The target is AaaT, an L-amino acid N-acetyltransferase from Gammaproteobacteria, an enzyme that transfers an acetyl group onto amino acids; the chain shown may be only one domain of it. Its sequence is: MRGDLEIYATRSEDIDDFYAALSSVVNEGRFLLMSEPPSLEQVRAFILANIENNSAQYVARIDGRLVGWADIVPSQRSTMTHGARLGMGIVCGHRRQGIGSALLSTALSHAWQTGLKRIELEVFADNEVAIHLYKTNGFNIEGTKRFARYSDEHYQDIVQMAQYRI

The binder is a minibinder of 74 residues, and the design that serves as the first reference is: MKLTITKLDDDLVEANLEKDGKKFYVKVYRDKDEDGDDRAVIQIFNSDGTIYAVKYRKSFKSIKEKIRLWDKKQ

Here is the predicted structure of the unmutated complex.
């Protein structure tokens, strides 16, 4: 059962809903590298900085409920500002419905339009769905960090992916 | 709010939109969802070319007709 999907550039009014969505995905412990959600104040600062800098950040809503996000935040190192890191997530129960592809293509379009030349991400090696999504959207694997995360009595590898327009 | 159709094809509508003193470019195209059902994708662009919003709706025909009716009323 699907409602109407809307994707738009994140606004300050979205901060609380974004915090709830991010926290829910982080607390699943399966998809994001974070082990615990950031504070609301850290999330507020992150969103407001991205608004000020016109960095790519988008939310997805279905019938008014925030169900996903994508952000592409440039490096702050002076010799690396042509590059950016992608972060994204989809709330449980809304995955595999094309929402991730829609968020990613929208955020990428913005990022390229603002002049970025390289976009990179990290993803758990066992997250085959996300890796497929990224490959379909032009990302290539650049390397693997073996045994990079320990959780629930086992290790996970982290895959580094990137795409670029030089 | 003023909407002016600039292109109208079987599977595509393009328009200029002015709302609240701001100008947007609108592109509406026919798409399929993951179940293979018809849908409209409504892309709304800021004047600088970045995406203001993307909306997904169940019927391209329905959205195309709404846009045609809106244009005629102006």
């Amino acid at each position: 059962m699907r409602g109407d999907l809307e994707i738009y550039a994140t606004r300050s009014e979205d901060i609380d809903d974004f915090y709830a969505a991010l926290s829910s995905v982080v607390n699943e412990g399966r998809f994001l590298l974070m082990s615990e959600p950031p504070s609301l104040e850290q999330v507020r600062a992150f969103i407001l900085a991205n608004i000020e800098n016109n960095s790519a950040q988008y939310v997805a809503r279905i019938d008014g409920r925030l169900v996903g996000w994508a952000d592409i935040v440039p490096s702050q190192r002076s010799t690396m500002t042509h590059g950016a890191r992608l972060g994204m997530g989809i709330v449980c129960g809304h995955r595999r419905q094309g929402i991730g592809s829609a968020l990613l293509s929208t955020a990428l379009s913005h990022a390229w339009q603002t002049g970025l030349k390289r976009i990179e991400l990290e993803v758990f090696a066992d997250n085959e769905v996300a890796i497929h999504l990224y490959k379909t959207n032009g990302f290539n694997i650049e390397g693997t960090k073996r045994f990079a995360r320990y959780s629930d009595e086992h290790y996970q590898d982290i895959v580094q992916m990137a795409q670029y327009r030089i | 709010m003023k909407l002016t159709i600039t292109k109208l094809d079987d599977d595509l509508v393009e328009a200029n939109l002015e709302k609240d003193g701001k100008k947007f470019y609108v592109k509406v195209y026919r798409d399929k969802d993951e179940d293979g059902d018809d849908r409209a994708v409504i892309q709304i662009f800021n004047s600088d070319g970045t995406i203001y919003a993307v909306k997904y709706r169940k019927s391209f025909k329905s959205i195309k007709e709404k846009i045609r009716l809106w244009d005629k009323k102006q």

The site on the target combines an exposed strand (E6, I7, Y8, A9), a helix (A102, T106, S109, H110, Q113, T114), Y58 on a neighbouring strand, and nearby loop residues including M1, D4, L5, N54, Q97 and G98. The binder meets it mainly through its own strand, residues 53 to 57. There V54 and Y56 form backbone hydrogen bonds with the target's I7 and L5, while R57 forms a salt bridge with the target's D4. The loop before that strand brings I51 against the target's Y58 and T106. A second loop places E34 and D35 near the target's R2.

Structures and binding changes alike are the output of computation; none has been measured. Each mutant is compared with the reference, meaning the best design so far, and replaces it only if predicted to bind better.

D to E at position 35, combined with V to Y at position 54, is predicted to weaken binding to the target greatly. In the reference, D35 pairs with the target's R2, and V54 holds the target's I7 through its backbone. The model finds no dependable placement for the mutant, so its new contacts cannot be read. Tyrosine is much larger than valine, which may be hard to fit in the strand, but the two mutations are not separated. The reference is unchanged.

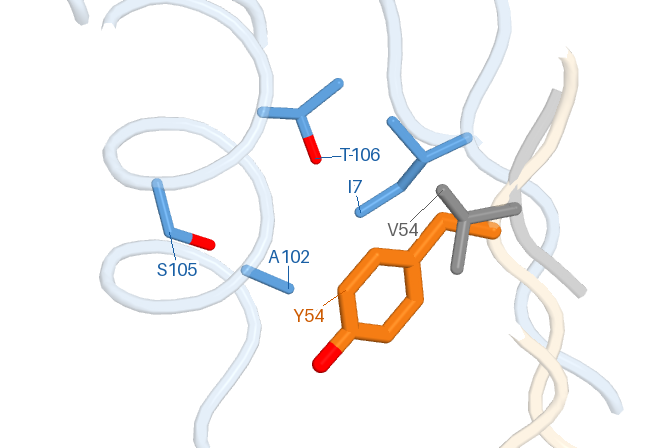
V to Y at position 54, with the old side chain in gray, the new one in orange and the target's I7, A102, S105 and T106 in blue. The close-ups each come from a single predicted structure, whose polar contacts are dashed; the text follows the consensus of the predictions, so the two can differ.

According to the structural model, I to V at position 51 leaves binding to the target about the same. Both side chains pack against the target's Y58 and T106, and the backbone hydrogen bond to Y58 persists. Elsewhere, E34 loses its hydrogen bond to the backbone of the target's G98. Valine is slightly smaller but equally nonpolar, which probably explains why it substitutes so easily. The mutant offers no gain, so I51 stays in the reference.

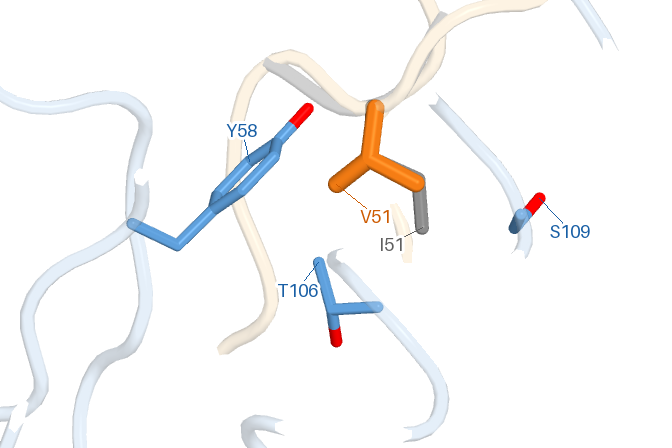
I to V at position 51, shown with the target's Y58, T106 and S109.

Introducing Y to D at position 52 into the binder is predicted to raise its affinity for the target. Y52, at the start of the binding strand, only brushes the target's Y8 and A9. In the mutant, D52 forms a backbone hydrogen bond with A9, adding to the strand pairing made by V54 and Y56. E34 again loses its bond to the backbone of G98. The added backbone pairing may outweigh that loss. This mutant becomes the reference.

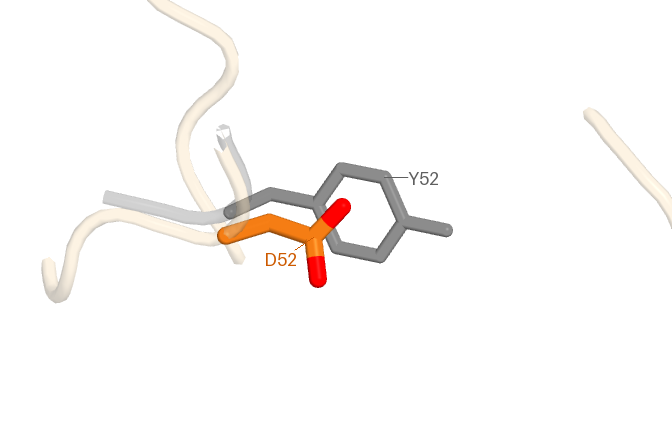
Y to D at position 52, where no target residue lies close enough to be drawn.

Put simply, I to E at position 51 is predicted to make this binder stick to the target much less tightly. The isoleucine it replaces packs on the target's Y58 and T106. With glutamate the model reaches no reliable placement, so nothing can be said about replacement contacts. A likely reason is that a charged side chain is poorly suited to a spot where a nonpolar one was packed. The reference keeps I51.

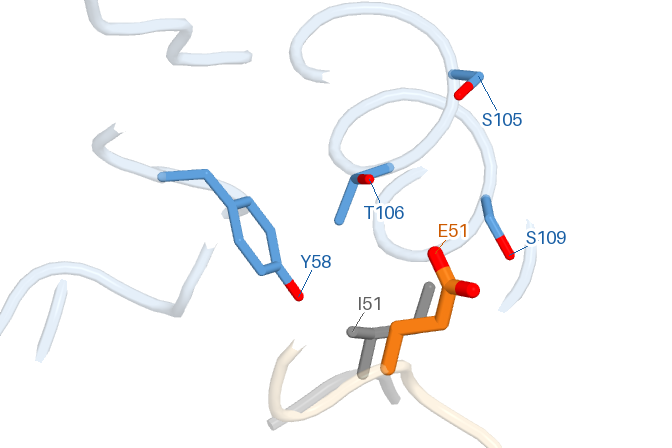
I to E at position 51, shown with the target's Y58, S105, T106 and S109.

E to Q at position 34 and Y to F at position 56 are together predicted to weaken binding to the target. Q34 packs on the target's Q97 and G98, where E34 had only light contact with M1, R2 and Q97. F56 keeps its backbone bond with L5 and its packing on L5 and A102, but no longer packs on M1. Glutamine also gives up a negative charge near the target's R2, and phenylalanine gives up a hydroxyl; either could contribute, and the pair does not say which. Neither mutation is carried forward.

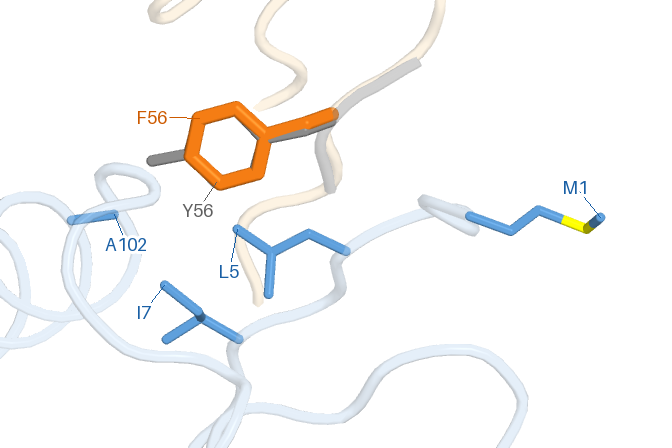
Y to F at position 56, shown with the target's M1, L5, I7 and A102.

According to the structural model, G to H at position 49 with T to N at position 50 decreases binding to the target greatly. In the reference, G49 lies lightly against the target's Q113 and T50 packs on H110. The mutant has no trustworthy placement, so the fate of these contacts is unknown. Histidine is far bulkier than glycine and may crowd this loop, though the asparagine could equally be at fault. The reference stands.

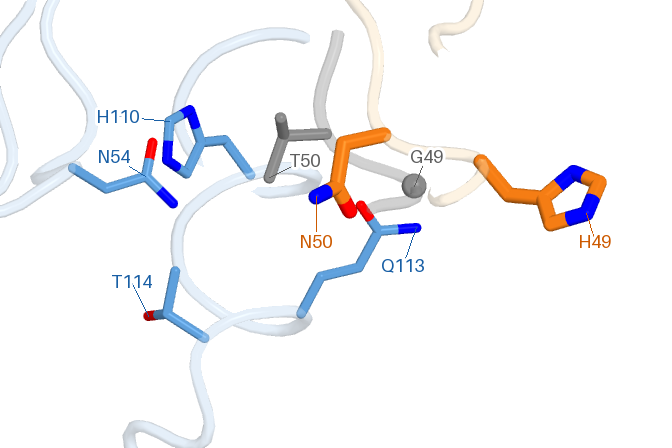
G to H at position 49 and T to N at position 50, shown with the target's N54, H110, Q113 and T114.

Introducing D to Y at position 33 and G to N at position 49 into the binder is predicted to lower its affinity for the target. N49 packs on the target's Q113, which G49 merely grazed, and R57 gains a hydrogen bond to the backbone of L5. Y33 makes no lasting contact, while D33 had only a faint one with M1. These contacts do not explain the loss. Both positions revert to the reference residues.

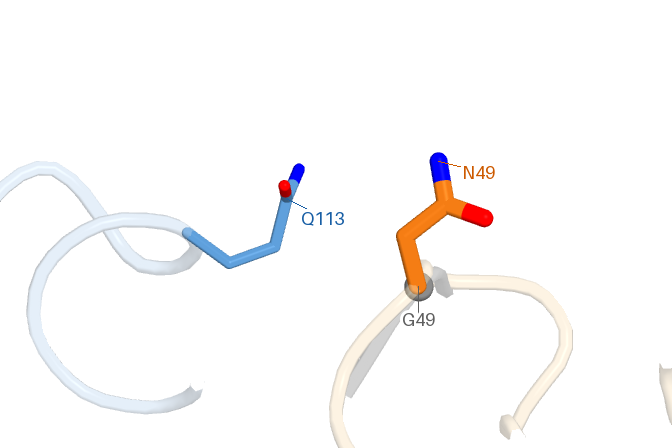
G to N at position 49, shown with the target's Q113.

Put simply, D to R at position 48 plus K to P at position 55 is predicted to make this binder stick to the target far less tightly. D48 hydrogen-bonds to the target's N54, and K55 packs on E6. No settled placement emerges for the mutant. Proline generally fits poorly within a strand, and arginine reverses the charge in the loop, so either is a plausible cause. The reference is retained.

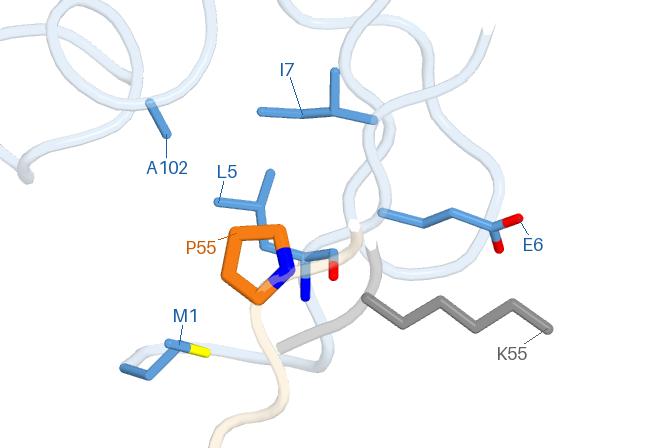
K to P at position 55, laid onto the earlier design's pose, with the target's M1, L5, E6, I7 and A102.

D to E at position 33 and Y to D at position 56 are together predicted to weaken binding to the target greatly. D56 gains a salt bridge with the target's R2 and keeps the backbone bond with L5, but its packing shrinks to L5 alone, losing M1 and A102. R57 gains a bond to the backbone of L5, while the binder's R39 comes near R2, a like charge. The new salt bridge probably does not repay the lost aromatic packing, although D33E is also present. The reference keeps Y56.

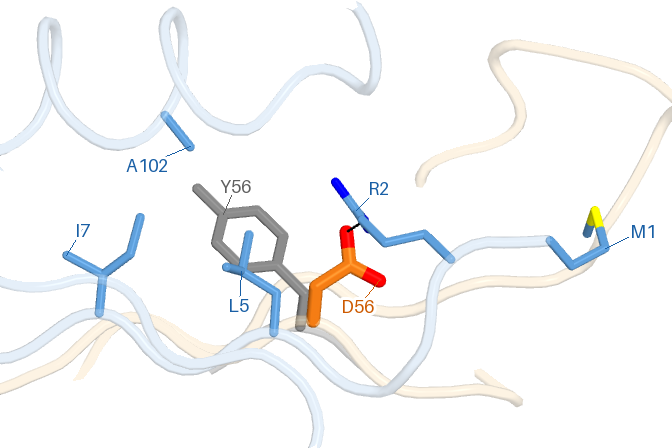
Y to D at position 56, shown with the target's M1, R2, L5, I7 and A102.

According to the structural model, Y to M at position 56 decreases binding to the target. M56 still packs on the target's M1 and L5 and keeps the backbone bond with L5, but loses A102. Further along, I51 moves its packing from Y58 to S109, T50 leaves H110, and D52 loses its backbone bond with A9. R39 gains a bond to the backbone of Q97, and V54 packs on I7. As a single change, this suggests that a nonpolar chain without an aromatic ring is not enough here. The reference does not change.

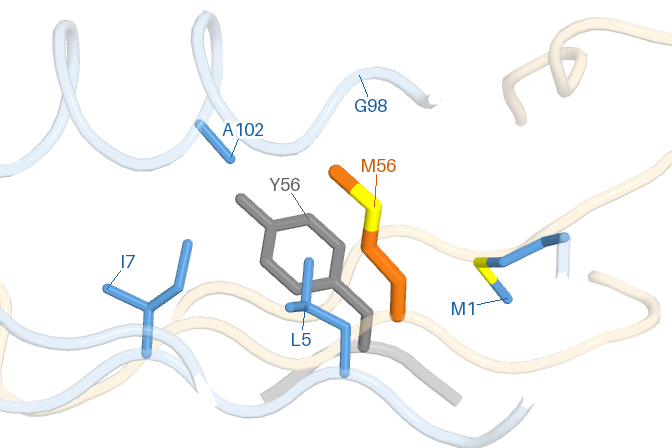
Y to M at position 56, shown with the target's M1, L5, I7, G98 and A102.

Introducing D to N at position 48 and K to L at position 55 into the binder is predicted to raise its affinity for the target. N48 forms a backbone hydrogen bond to the target's Q113 in place of D48's bond to N54. L55 packs on both E6 and Y8, whereas K55 packed on E6 only. Nonpolar leucine may suit the surface beside Y8 better than charged lysine, but the share due to each mutation is unknown. Both enter the reference.

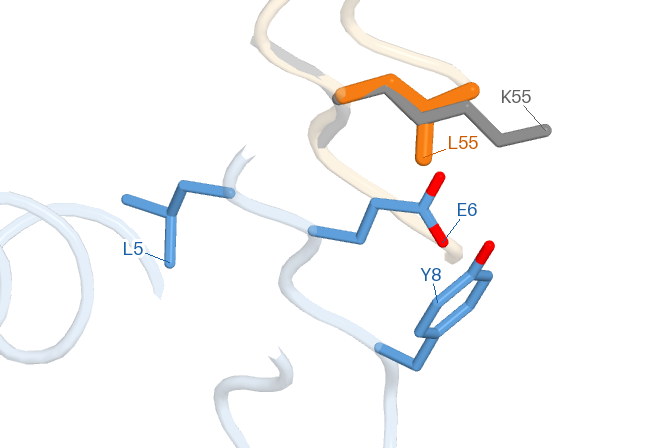
K to L at position 55, shown with the target's L5, E6 and Y8.

Put simply, D to A at position 33 with I to F at position 51 is predicted to make this binder stick to the target much less tightly. F51 keeps the backbone bond to Y58 and the packing on Y58 and T106, and adds S109. R57 gains a bond to the backbone of L5, and position 33 has no steady target contact either way. The contacts alone would not foretell this loss; phenylalanine's extra bulk may be a strain, but the mutations are not tested apart. The reference keeps D33 and I51.

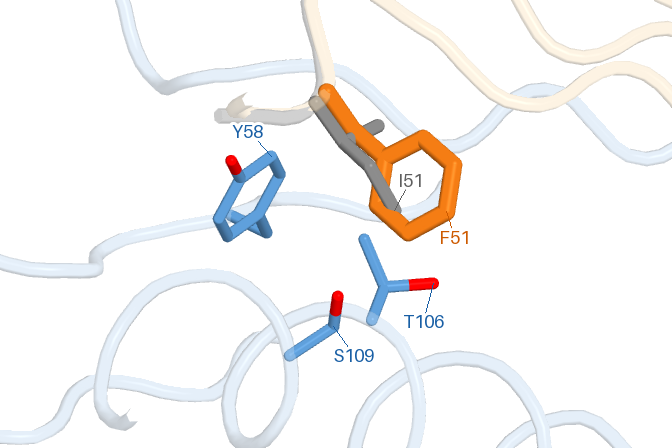
I to F at position 51, shown with the target's Y58, T106 and S109.

A to I at position 53 and L to Y at position 55 are together predicted to weaken binding to the target. I53 packs on Y8 as A53 did, while Y55 holds E6 but loses Y8. R57 also gives up its packing and salt bridge with E6. Losing that charge pairing probably hurts, whichever mutation causes it. A53 and L55 remain in the reference.

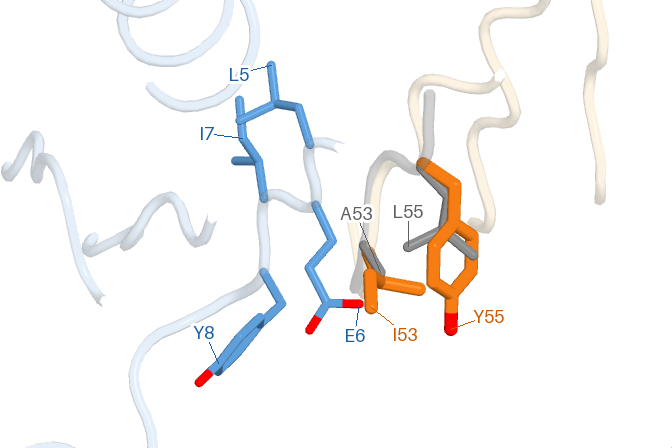
A to I at position 53 and L to Y at position 55, shown with the target's L5, E6, I7 and Y8.

According to the structural model, E to T at position 34 with I to M at position 51 decreases binding to the target greatly. T34 loses the packing on Q97 that E34 provided, whereas M51 keeps every contact of I51. G49 gains a backbone bond to Q113, but T50 no longer packs on Q113, and R57 loses both its packing and its salt bridge with E6. The shorter, uncharged threonine may reach the target less well, yet the methionine cannot be cleared. The reference is kept.

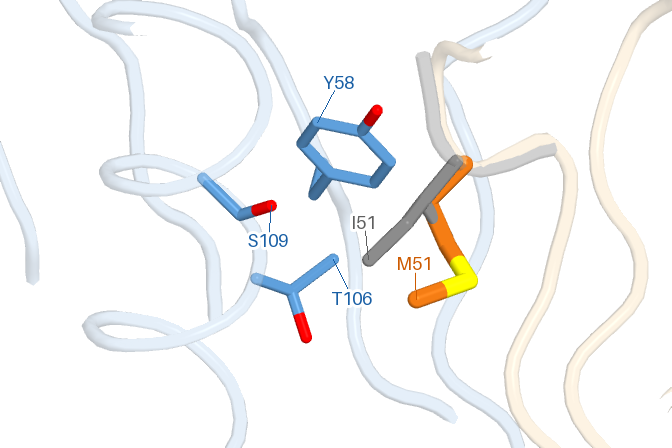
I to M at position 51, shown with the target's Y58, T106 and S109.

Introducing A to V at position 53 into the binder is predicted to lower its affinity for the target greatly. A53 packs on the target's Y8; for V53 the model gives no placement worth interpreting. Valine is larger than alanine, so limited room beside Y8 is a reasonable inference. A53 stays.

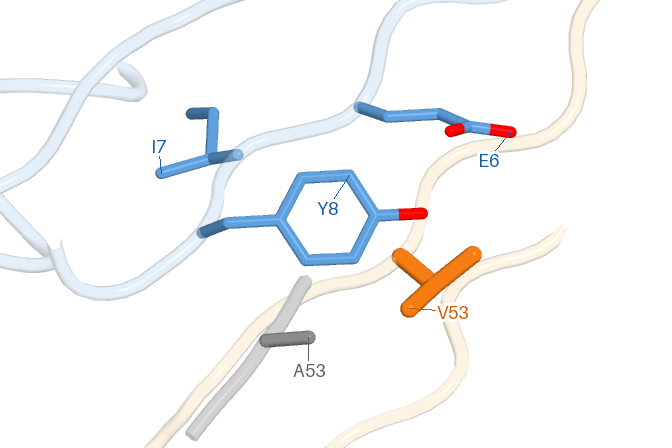
A to V at position 53, laid onto the earlier design's pose, with the target's E6, I7 and Y8.

Put simply, S to N at position 59 and K to D at position 61 are together predicted to make this binder stick to the target more tightly. Neither position has a steady target contact before or after: 59 lies in the loop beyond the binding strand, and 61 at the helix that follows. The contacts therefore do not explain the gain. Both mutations join the reference.

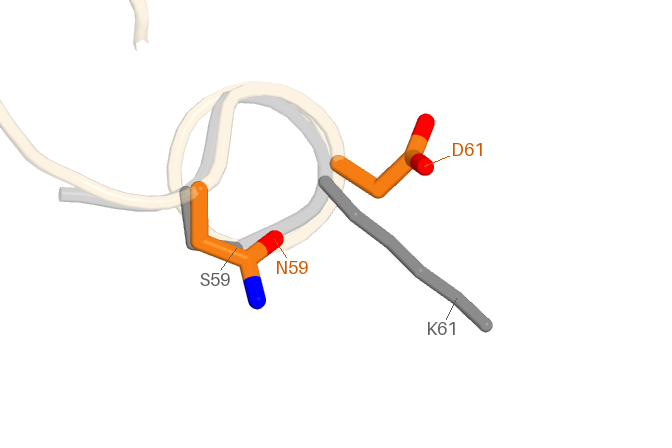
S to N at position 59 and K to D at position 61, where no target residue lies close enough to be drawn.

R to Y at position 57 is predicted to weaken binding to the target greatly. R57 packs on the target's D4 and E6 and forms a salt bridge with E6. Y57 still packs on D4 but loses E6 entirely. Tyrosine carries no positive charge to offer these two acidic residues, which probably accounts for much of the loss. The reference keeps R57.

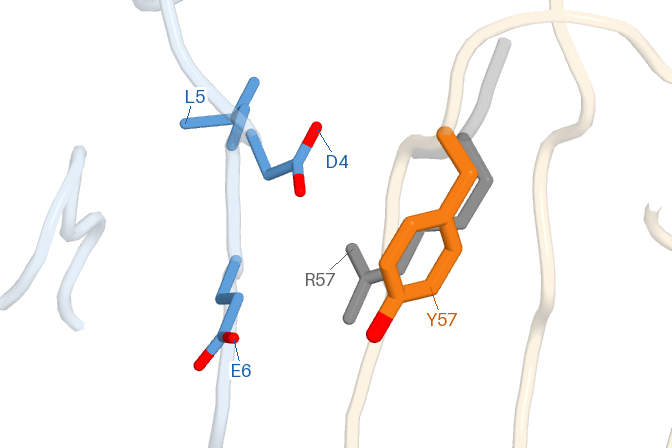
R to Y at position 57, shown with the target's D4, L5 and E6.

The best design overall is therefore the reference carrying Y52D, D48N, K55L, S59N and K61D. It is predicted to bind far more tightly than the starting design, and its sequence is: MKLTITKLDDDLVEANLEKDGKKFYVKVYRDKDEDGDDRAVIQIFNSNGTIDAVLYRKNFDSIKEKIRLWDKKQ

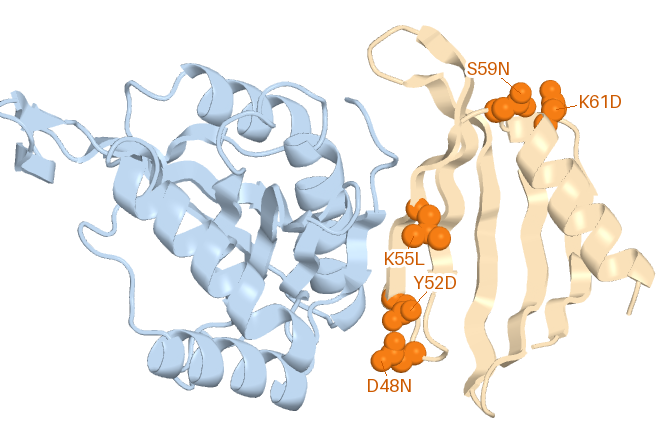
The whole final complex, with the target in pale blue, the binder in pale orange and the side chains that differ from the start as orange spheres.

The predictions favor a binder that pairs a strand with the target's L5, I7 and A9 through the backbones of Y56, V54 and D52. Position 56 calls for tyrosine: methionine alone is predicted to be worse, and phenylalanine and aspartate also lose, though in company. Position 57 wants a positive charge facing D4 and E6. Position 53 appears to need a small residue beside Y8, since valine alone is heavily penalized. Leucine looks suitable at 55, though its gain arrives with D48N.

Position 51 favors a compact nonpolar side chain against Y58 and T106: isoleucine and valine are about equal, while glutamate is strongly disfavored. Phenylalanine and methionine also fall short there, but only alongside other mutations. At 34, 49, 50 and 54, keeping E, G, T and V is the cautious choice, because every alternative was tested in combination. Mutations away from the interface, as at 59 and 61, can still matter for reasons the contacts do not reveal. Added contacts are not a reliable guide either, as the mutants with N49 and F51 show.